Client: A phenylalanine ringed by nanobody side chains stands out at this site on my target, a phage protein from archaea.

The target is: MSSKEFEVNGTDYRIVITDQVVGHVNNLKNLYNAAYEDPESFEDVSAEISNTINEIAATVEPDAEDSDLDGLIQEIIKAVDSKAEEIEKELEGKESTGKKSKSKSKK

The starting nanobody is: EVQLVESGGGVVQPGGSLRLSCAASGFTDGLYYSYWYRQAAGIERELIAYIILSDLIVYVDSVKGRFTISRDNSENTMYLQMNSLRAEDTGLYYCARRPLKRGSSGRFKLPIEHWGQGTLVTVSS

A model of the two together, with the target as the first chain:
Amino acid sequence: MSSKEFEVNGTDYRIVITDQVVGHVNNLKNLYNAAYEDPESFEDVSAEISNTINEIAATVEPDAEDSDLDGLIQEIIKAVDSKAEEIEKELEGKESTGKKSKSKSKK
Amino acid sequence: EVQLVESGGGVVQPGGSLRLSCAASGFTDGLYYSYWYRQAAGIERELIAYIILSDLIVYVDSVKGRFTISRDNSENTMYLQMNSLRAEDTGLYYCARRPLKRGSSGRFKLPIEHWGQGTLVTVSS
């Protein structure tokens, strides 16, 4: 788990990117997809998005200001996405290396 | 006194384009759900697009690929670019805002929406 620091509107925020934080971000992305798939479900989806934003905002220190919420969410999504990108690149390198090794009959 | 003022409506031929504006004033700082609705004669008002966070923009199927919502944070103005307009797009277009409340549970409803008076779009040959 890694700690991230960032500034939003003049306030320095800190977060530890835990599996729980990753889970909240993934839930938010699922709600985005639900909204895209069924825009008519707007009232229900928007309430759940608001709830998920609150869950994510509760993981930062100091307590998030309401005016900082959009910036905070964007920075946290970026941090989670960057971690996922790093993992994907590592797996691609590992798979490419493994393909060379496994293409030999002995390996 | 919060206020939303739509503008940019007019008469256009099928296939044409219009850009609507929604100027907001009197709102406190914070995060808002922002929407476009439209209402044709004899039909209930329908949601056509909304924006919540900087990166969450949703369109109903009937306008996807033709309409684009955007925002100018420095002017507190939301836009609706309408391309490839059709006769069925004719109607009164409203913008609306609703504050995003922190601490809401799944059962907590969002606060009262604020609405403009609308701007008329007529698509006819």

Consultant: That is target Phe42, on a largely helical surface that also presents Tyr32 and Asp70. Numbering runs sequentially along each chain, with no antibody scheme. All structures here are models, and the outcomes are computed from them rather than measured.

Client: What happens with binder Asp55 to Glu and Lys101 to Ser?

Consultant: Computed binding goes down. Asp55 hydrogen-bonds to target Tyr32 and Gln74, while the longer Glu finds no stable partner, suggesting that reach matters. Ser101 also loses the lysine's faint contact with target Ser50.

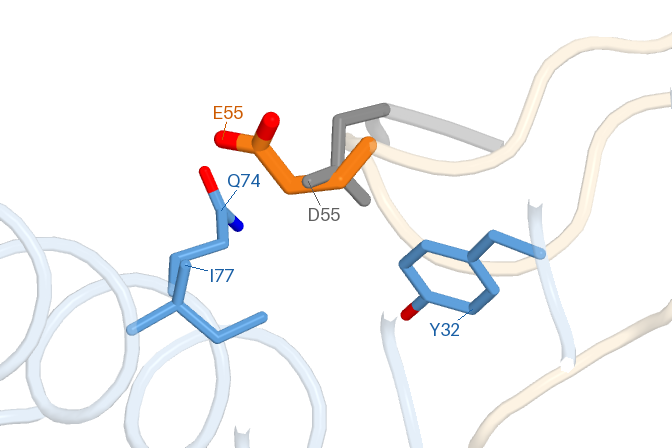
Asp55 to Glu near target Tyr32, Gln74 and Ile77, with the old side chain gray, the new one orange and target residues blue. Here and below, any dashes link polar atoms that lie close in one sampled model; only those that persist from model to model count as bonds in the text.

Client: And Tyr33 to Phe with Lys109 to Glu?

Consultant: This candidate ranks far better and becomes the running best. Tyr33 hydrogen-bonds to target Ser50 and the Ser46 backbone. Phe gives up those bonds and a contact with target Phe42, settling against Ser46, Ile49, Ser50 and Ile53. Binder Leu31 now reaches target Leu69, binder Tyr35 bonds to target Ser46, and binder Tyr37 meets Phe42. Closer nonpolar packing may help, but neither mutation can take sole credit, even though position 109 has no lasting target contact.

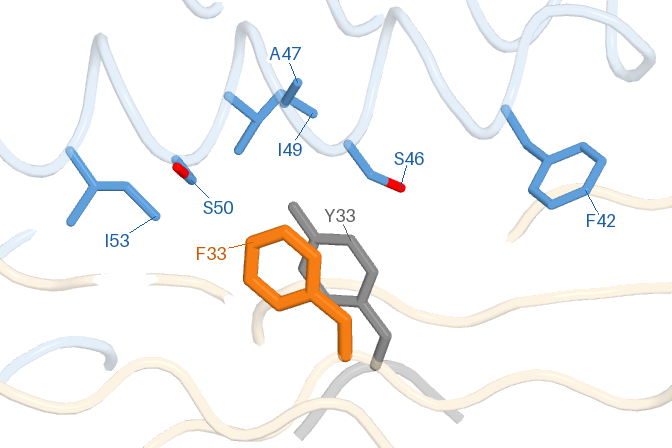
Tyr33 to Phe among target Phe42, Ser46, Ile49, Ser50 and Ile53.

Client: How do Asp55 to Glu and Lys101 to Ser fare on this background?

Consultant: Predicted binding is much weaker. Glu55 again loses the bonds to target Tyr32 and Gln74, and Ser101 drops the contact that Lys101 now has with target Asp66. The new contacts of binder Tyr35 and Tyr37 disappear too.

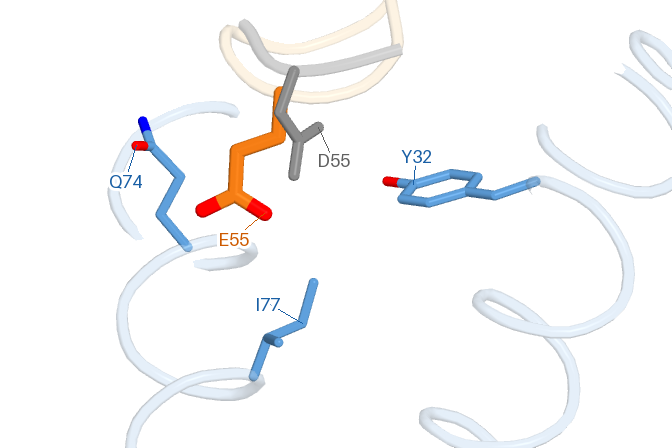
Asp55 to Glu beside target Tyr32, Gln74 and Ile77.

Client: What about Pro99 to Val and Pro111 to Ser?

Consultant: Computed binding goes up, and both join the running best. Neither position holds a stable target contact before or after, so direct contacts don't explain it. Proline restricts the backbone, and replacing it may let the CDR3 loop settle differently. Elsewhere, binder Leu100 meets target Ser50, binder Asp29 meets target Ser67, and the binder's Asp55 backbone bonds to target Tyr36, though some nonpolar contacts are lost.

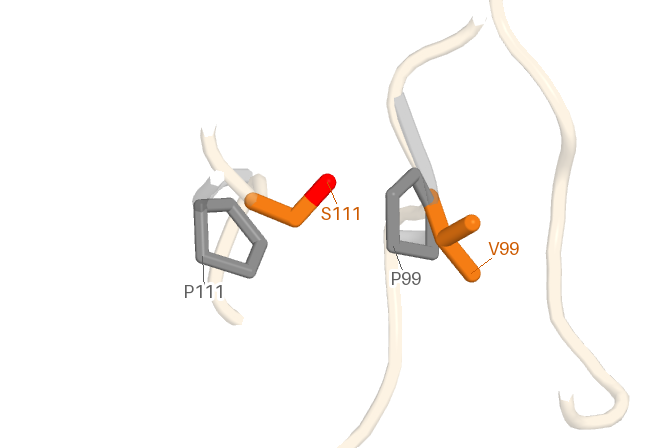
Pro99 to Val and Pro111 to Ser, with no target residue near enough to draw.

Client: Leu53 to His with Phe108 to Trp?

Consultant: That ranks worse. Leu53 lies against target Tyr32, Asp70 and Ile73, whereas His keeps only Asp70, adding a hydrogen bond. Nearby binder Asp55 loses its hydrogen bonds. Trp108 retains most of the phenylalanine's contacts and bonds to target Asp66, so the cost may lie mainly around binder position 53.

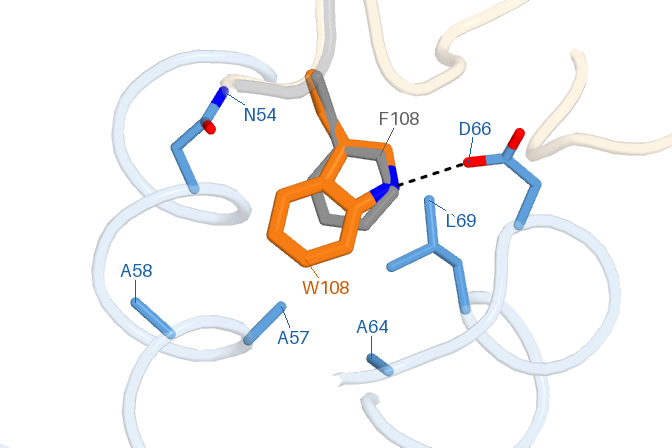
Phe108 to Trp near target Asn54, Ala57, Ala64, Asp66 and Leu69.

Client: What do Gly30 to Arg and Leu110 to Ile do?

Consultant: They are predicted to be harmful. Arg30 only grazes target Asp66 and Ser67, forming no salt bridge. Leu110 rests on target Ser46 and Ser50, which Ile hardly reaches, perhaps because it branches closer to the backbone.

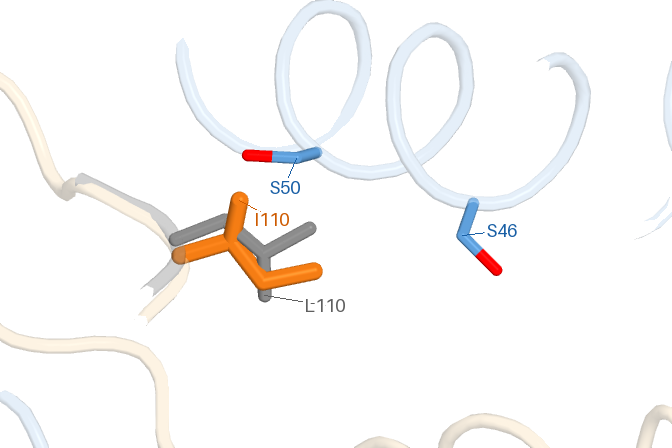
Leu110 to Ile beside target Ser46 and Ser50.

Client: Suppose we take Phe33 to Tyr and Lys101 to Arg?

Consultant: Computed binding is about level, so the running best stays. Tyr33 keeps the contact with target Ser46 and hydrogen-bonds to Ser50, while Arg101 adds a salt bridge to target Asp66. Binder Leu110 loses its contact with Ser50. The added polar bonds bring no net gain, and the result cautions against treating Phe33 as essential.

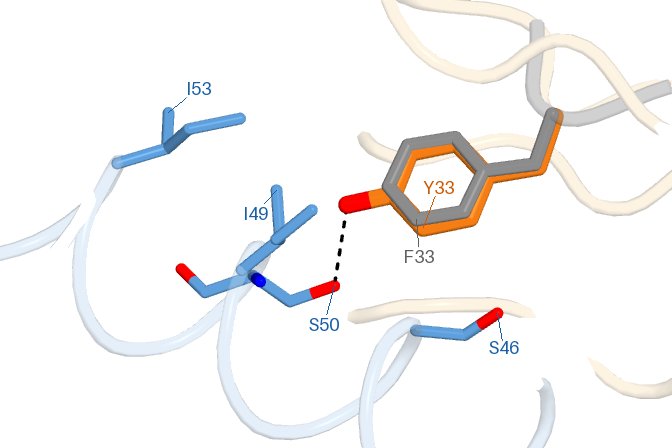
Phe33 to Tyr near target Ser46, Ile49, Ser50 and Ile53.

Client: And Leu31 to Ile with Phe108 to Tyr?

Consultant: Predicted binding is weaker. Ile31 keeps target Leu69 and Asp70 and adds target Ile53. Tyr108 trades packing against target Ala64 and Asp66 for a bond to the Ala64 backbone. These changes look mild, but binder Leu53 and Ser54 both let go of target Asp70, which may be the real cost.

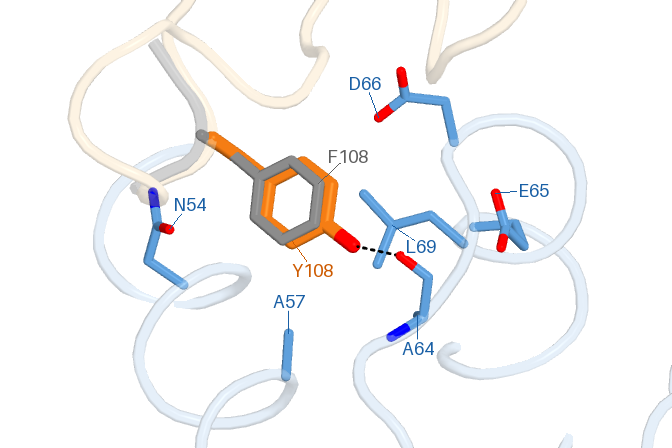
Phe108 to Tyr among target Asn54, Ala57, Ala64, Asp66 and Leu69.

Client: What if Phe33 to Tyr comes with Asp55 to Pro?

Consultant: The candidate ranks worse. Tyr33 bonds to target Ser50 just as it does in the harmless pairing with Arg101, so suspicion falls on Pro55. Its ring has no polar group to replace the aspartate's, and the bonds to target Tyr32, Tyr36 and Gln74 vanish.

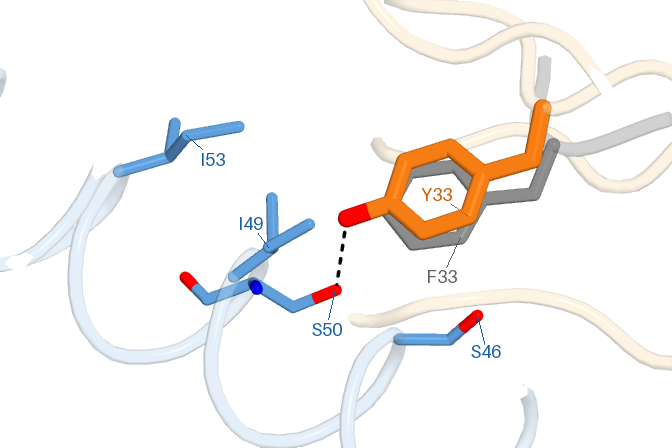
Phe33 to Tyr alongside target Ser46, Ile49, Ser50 and Ile53.

Client: How about Tyr35 to Ala and Ser54 to Arg?

Consultant: The pair is predicted to be harmless, with no gain to carry forward. Ala35 still touches target Phe42 but cannot hydrogen-bond to Ser46 as tyrosine does. Arg54 preserves the backbone bond to target Asp70, forms a salt bridge with it and leans on target Gln74. A gain there may offset a loss at binder position 35.

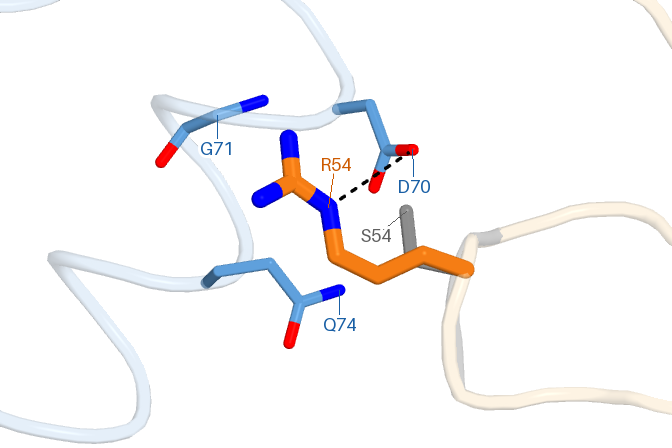
Ser54 to Arg near target Asp70, Gly71 and Gln74.

Client: Tyr50 to Glu together with Arg98 to Tyr?

Consultant: Computed binding goes down sharply. Tyr50 sits against target Phe42, while Glu scarcely meets it. Tyr98 picks up a Phe42 contact, but binder Ile52 loses target Ser46 and Ile49. Swapping a ring for a short, charged side chain beside a nonpolar one is plausibly costly.

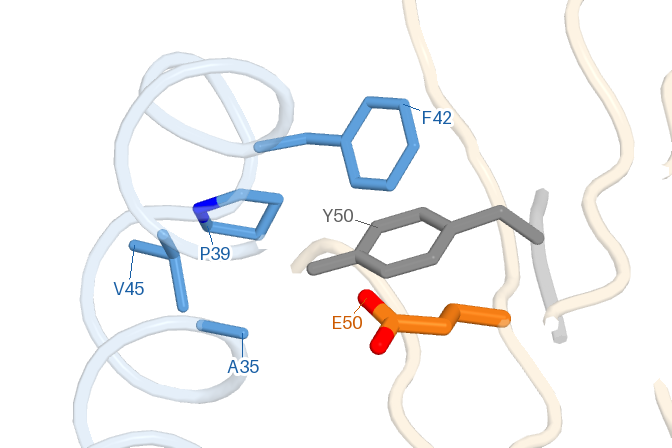
Tyr50 to Glu near target Ala35, Pro39, Phe42 and Val45.

Client: What comes of Leu53 to Pro and Arg102 to Lys?

Consultant: It ranks far worse. Lys102 reproduces the arginine's bonds to target Ala64 and Asp66, which points toward the proline. Pro53 makes a backbone bond to target Tyr32 but gives up the leucine's packing against Tyr32, Asp70 and Ile73. Binder Ser54 also loses its side-chain bond to Asp70.

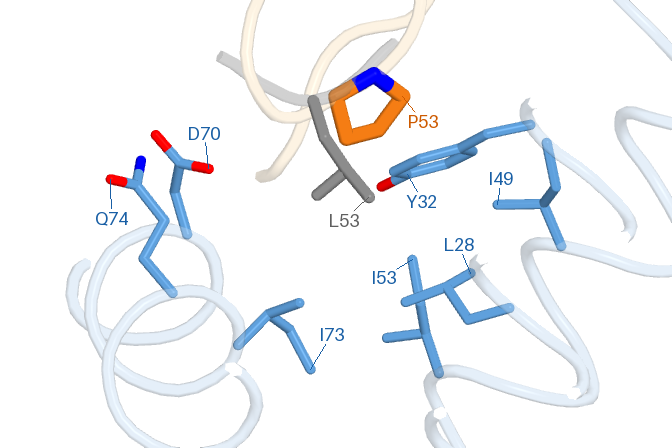
Leu53 to Pro among target Leu28, Tyr32, Asp70, Ile73 and Gln74.

Client: And Gly30 to Tyr with Leu31 to Arg?

Consultant: Predicted binding weakens. Tyr30 gains a contact with target Ser67 as binder Asp29 loses its own. Leu31 covers target Leu69 and Asp70, whereas Arg31 settles on nothing despite the nearby acid. Losing that cover is a likely cause.

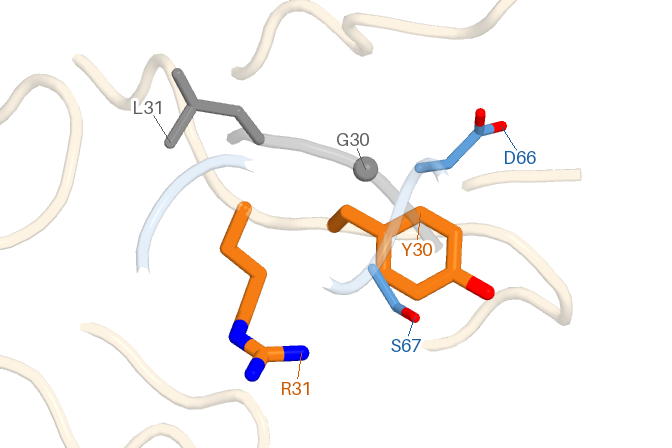
Leu31 to Arg and Gly30 to Tyr near target Asp66 and Ser67, with the old binder laid onto the new pose.

Client: What about Asp55 to Ser and Leu56 to Val?

Consultant: This pair is predicted to be harmful. Ser55 makes none of the aspartate's bonds to target Tyr32, Tyr36 and Gln74, and the shorter Val56 keeps Tyr32 but loses Tyr36. Glu, Pro and Ser all break the network at binder position 55, suggesting that it depends on aspartate's geometry, although none appears as a lone mutation.

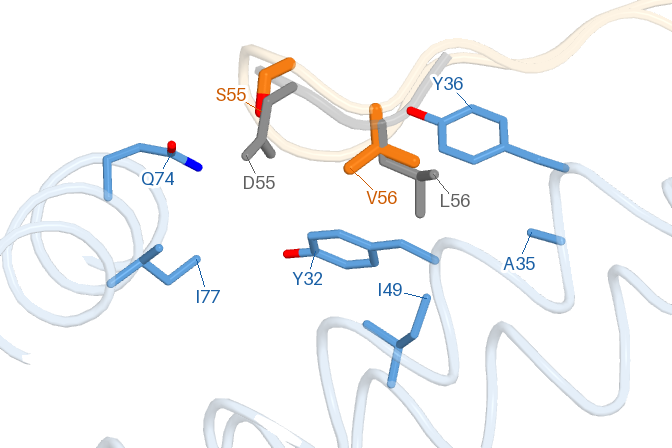
Asp55 to Ser and Leu56 to Val beside target Tyr32, Ala35, Tyr36 and Gln74.

Client: Tyr50 to Arg plus Leu53 to Ile?

Consultant: Computed binding goes down. Arg50 still lies against target Phe42. The binder's new Ile53 keeps target Ile73 but exchanges Tyr32 and Asp70 for Gln74, and binder Ser54 loses its bonds to Asp70. The different branching may displace this part of CDR2.

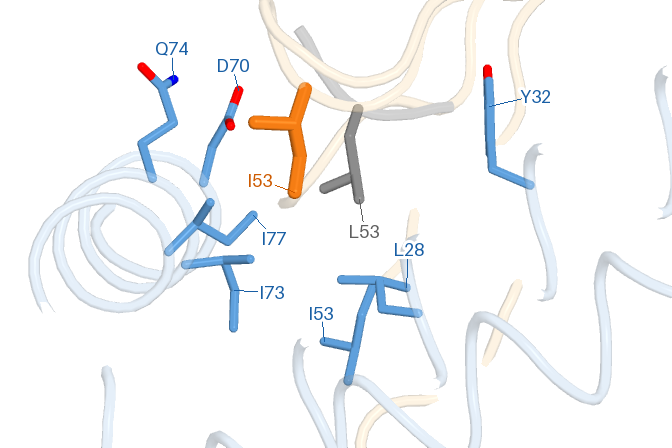
Leu53 to Ile near target Tyr32, Asp70, Ile73, Gln74 and Ile77.

Client: How does Leu31 to Lys with Ser54 to Lys turn out?

Consultant: It ranks worse. Lys31 keeps the leucine's contacts with target Leu69 and Asp70 and adds a salt bridge to Asp70. Lys54, however, loses both of the serine's bonds to Asp70 and only brushes target Gln74, while binder Leu53 slips off Asp70 and Ile73. The new salt bridge apparently cannot make up for the loosened CDR2.

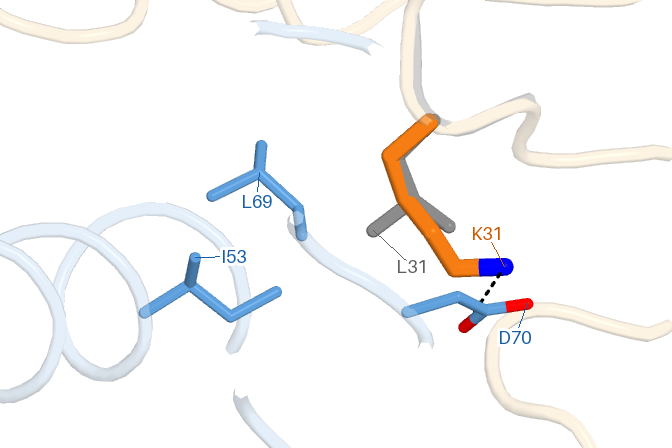
Leu31 to Lys beside target Ile53, Leu69 and Asp70.

Client: And if Leu53 to Ile is paired with Leu110 to Glu?

Consultant: Predicted binding is far weaker. The isoleucine again misses target Asp70, this time touching Tyr32 and Gln74. Glu110 hydrogen-bonds to target Ser46 and Ser50, but binder Phe33 and Tyr35 lose Ser46, and binder Tyr37 leaves target Phe42. A charge here may disturb the aromatic cluster more than its bonds repay.

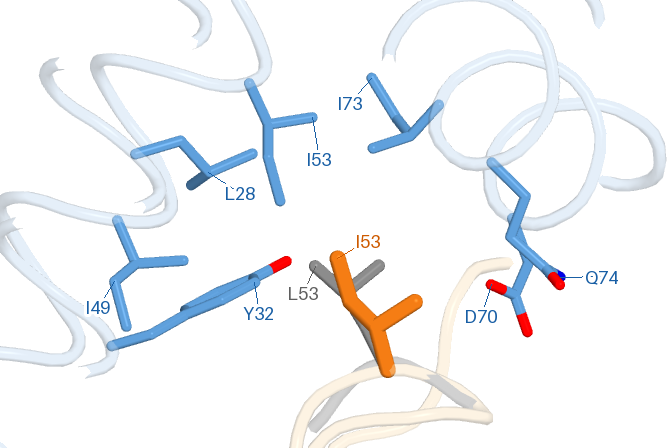
Leu53 to Ile among target Tyr32, Ile49, Asp70, Ile73 and Gln74.

Client: What about Tyr50 to Phe and Ser54 to Gly?

Consultant: Computed binding goes down. Phe50 holds on to target Phe42 and adds Ala35. Gly54 loses both of the serine's bonds to target Asp70, and binder Leu53 and Asp55 each lose a contact with target Tyr32. Glycine, more flexible and lacking a hydroxyl, is the likelier cause.

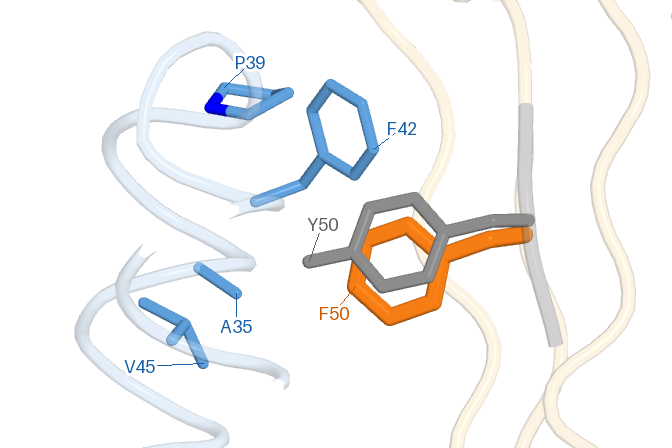
Tyr50 to Phe near target Ala35, Pro39, Phe42 and Val45.

Client: Which design is best overall?

Consultant: The one carrying Tyr33 to Phe, Pro99 to Val, Lys109 to Glu and Pro111 to Ser. It ranks far better than the start, and its interface is predicted with confidence.

Its sequence is: EVQLVESGGGVVQPGGSLRLSCAASGFTDGLYFSYWYRQAAGIERELIAYIILSDLIVYVDSVKGRFTISRDNSENTMYLQMNSLRAEDTGLYYCARRVLKRGSSGRFELSIEHWGQGTLVTVSS

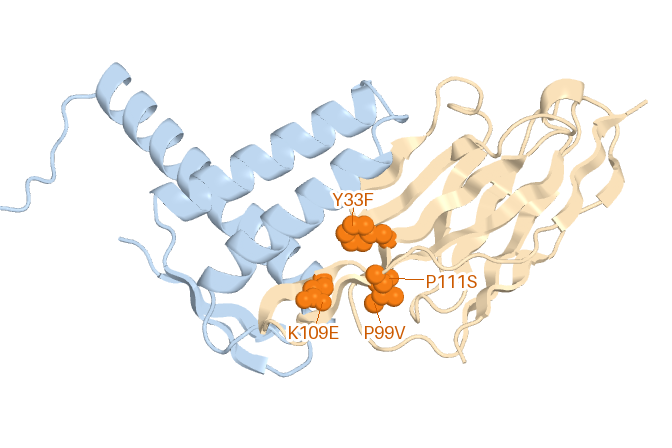
The whole final complex, with the target pale blue, the binder pale orange and side chains that differ from the start as orange spheres.

Client: So what does this target want from a binder?

Consultant: The predictions favor an intact CDR2 grip: binder Leu53 against target Tyr32, Asp70 and Ile73, a residue at 54 that bonds to Asp70, as Ser and Arg do, and Asp55 bonding to Tyr32 and Gln74. They also favor aromatic rings at binder positions 33 and 50, over target Ser46 and Phe42 respectively, leucines at 31 and 110, and Phe108 between target Asn54 and Leu69. In CDR3, Val99 and Ser111 together are preferred to the prolines.

They argue against proline at binder positions 53 or 55, charges at 31, 50 or 110, and even modest changes of shape such as Leu to Ile or Asp to Glu at these contacts. Because the mutations come in pairs, each preference is an inference, but added salt bridges and hydrogen bonds repeatedly fail to raise predicted binding when existing packing is lost.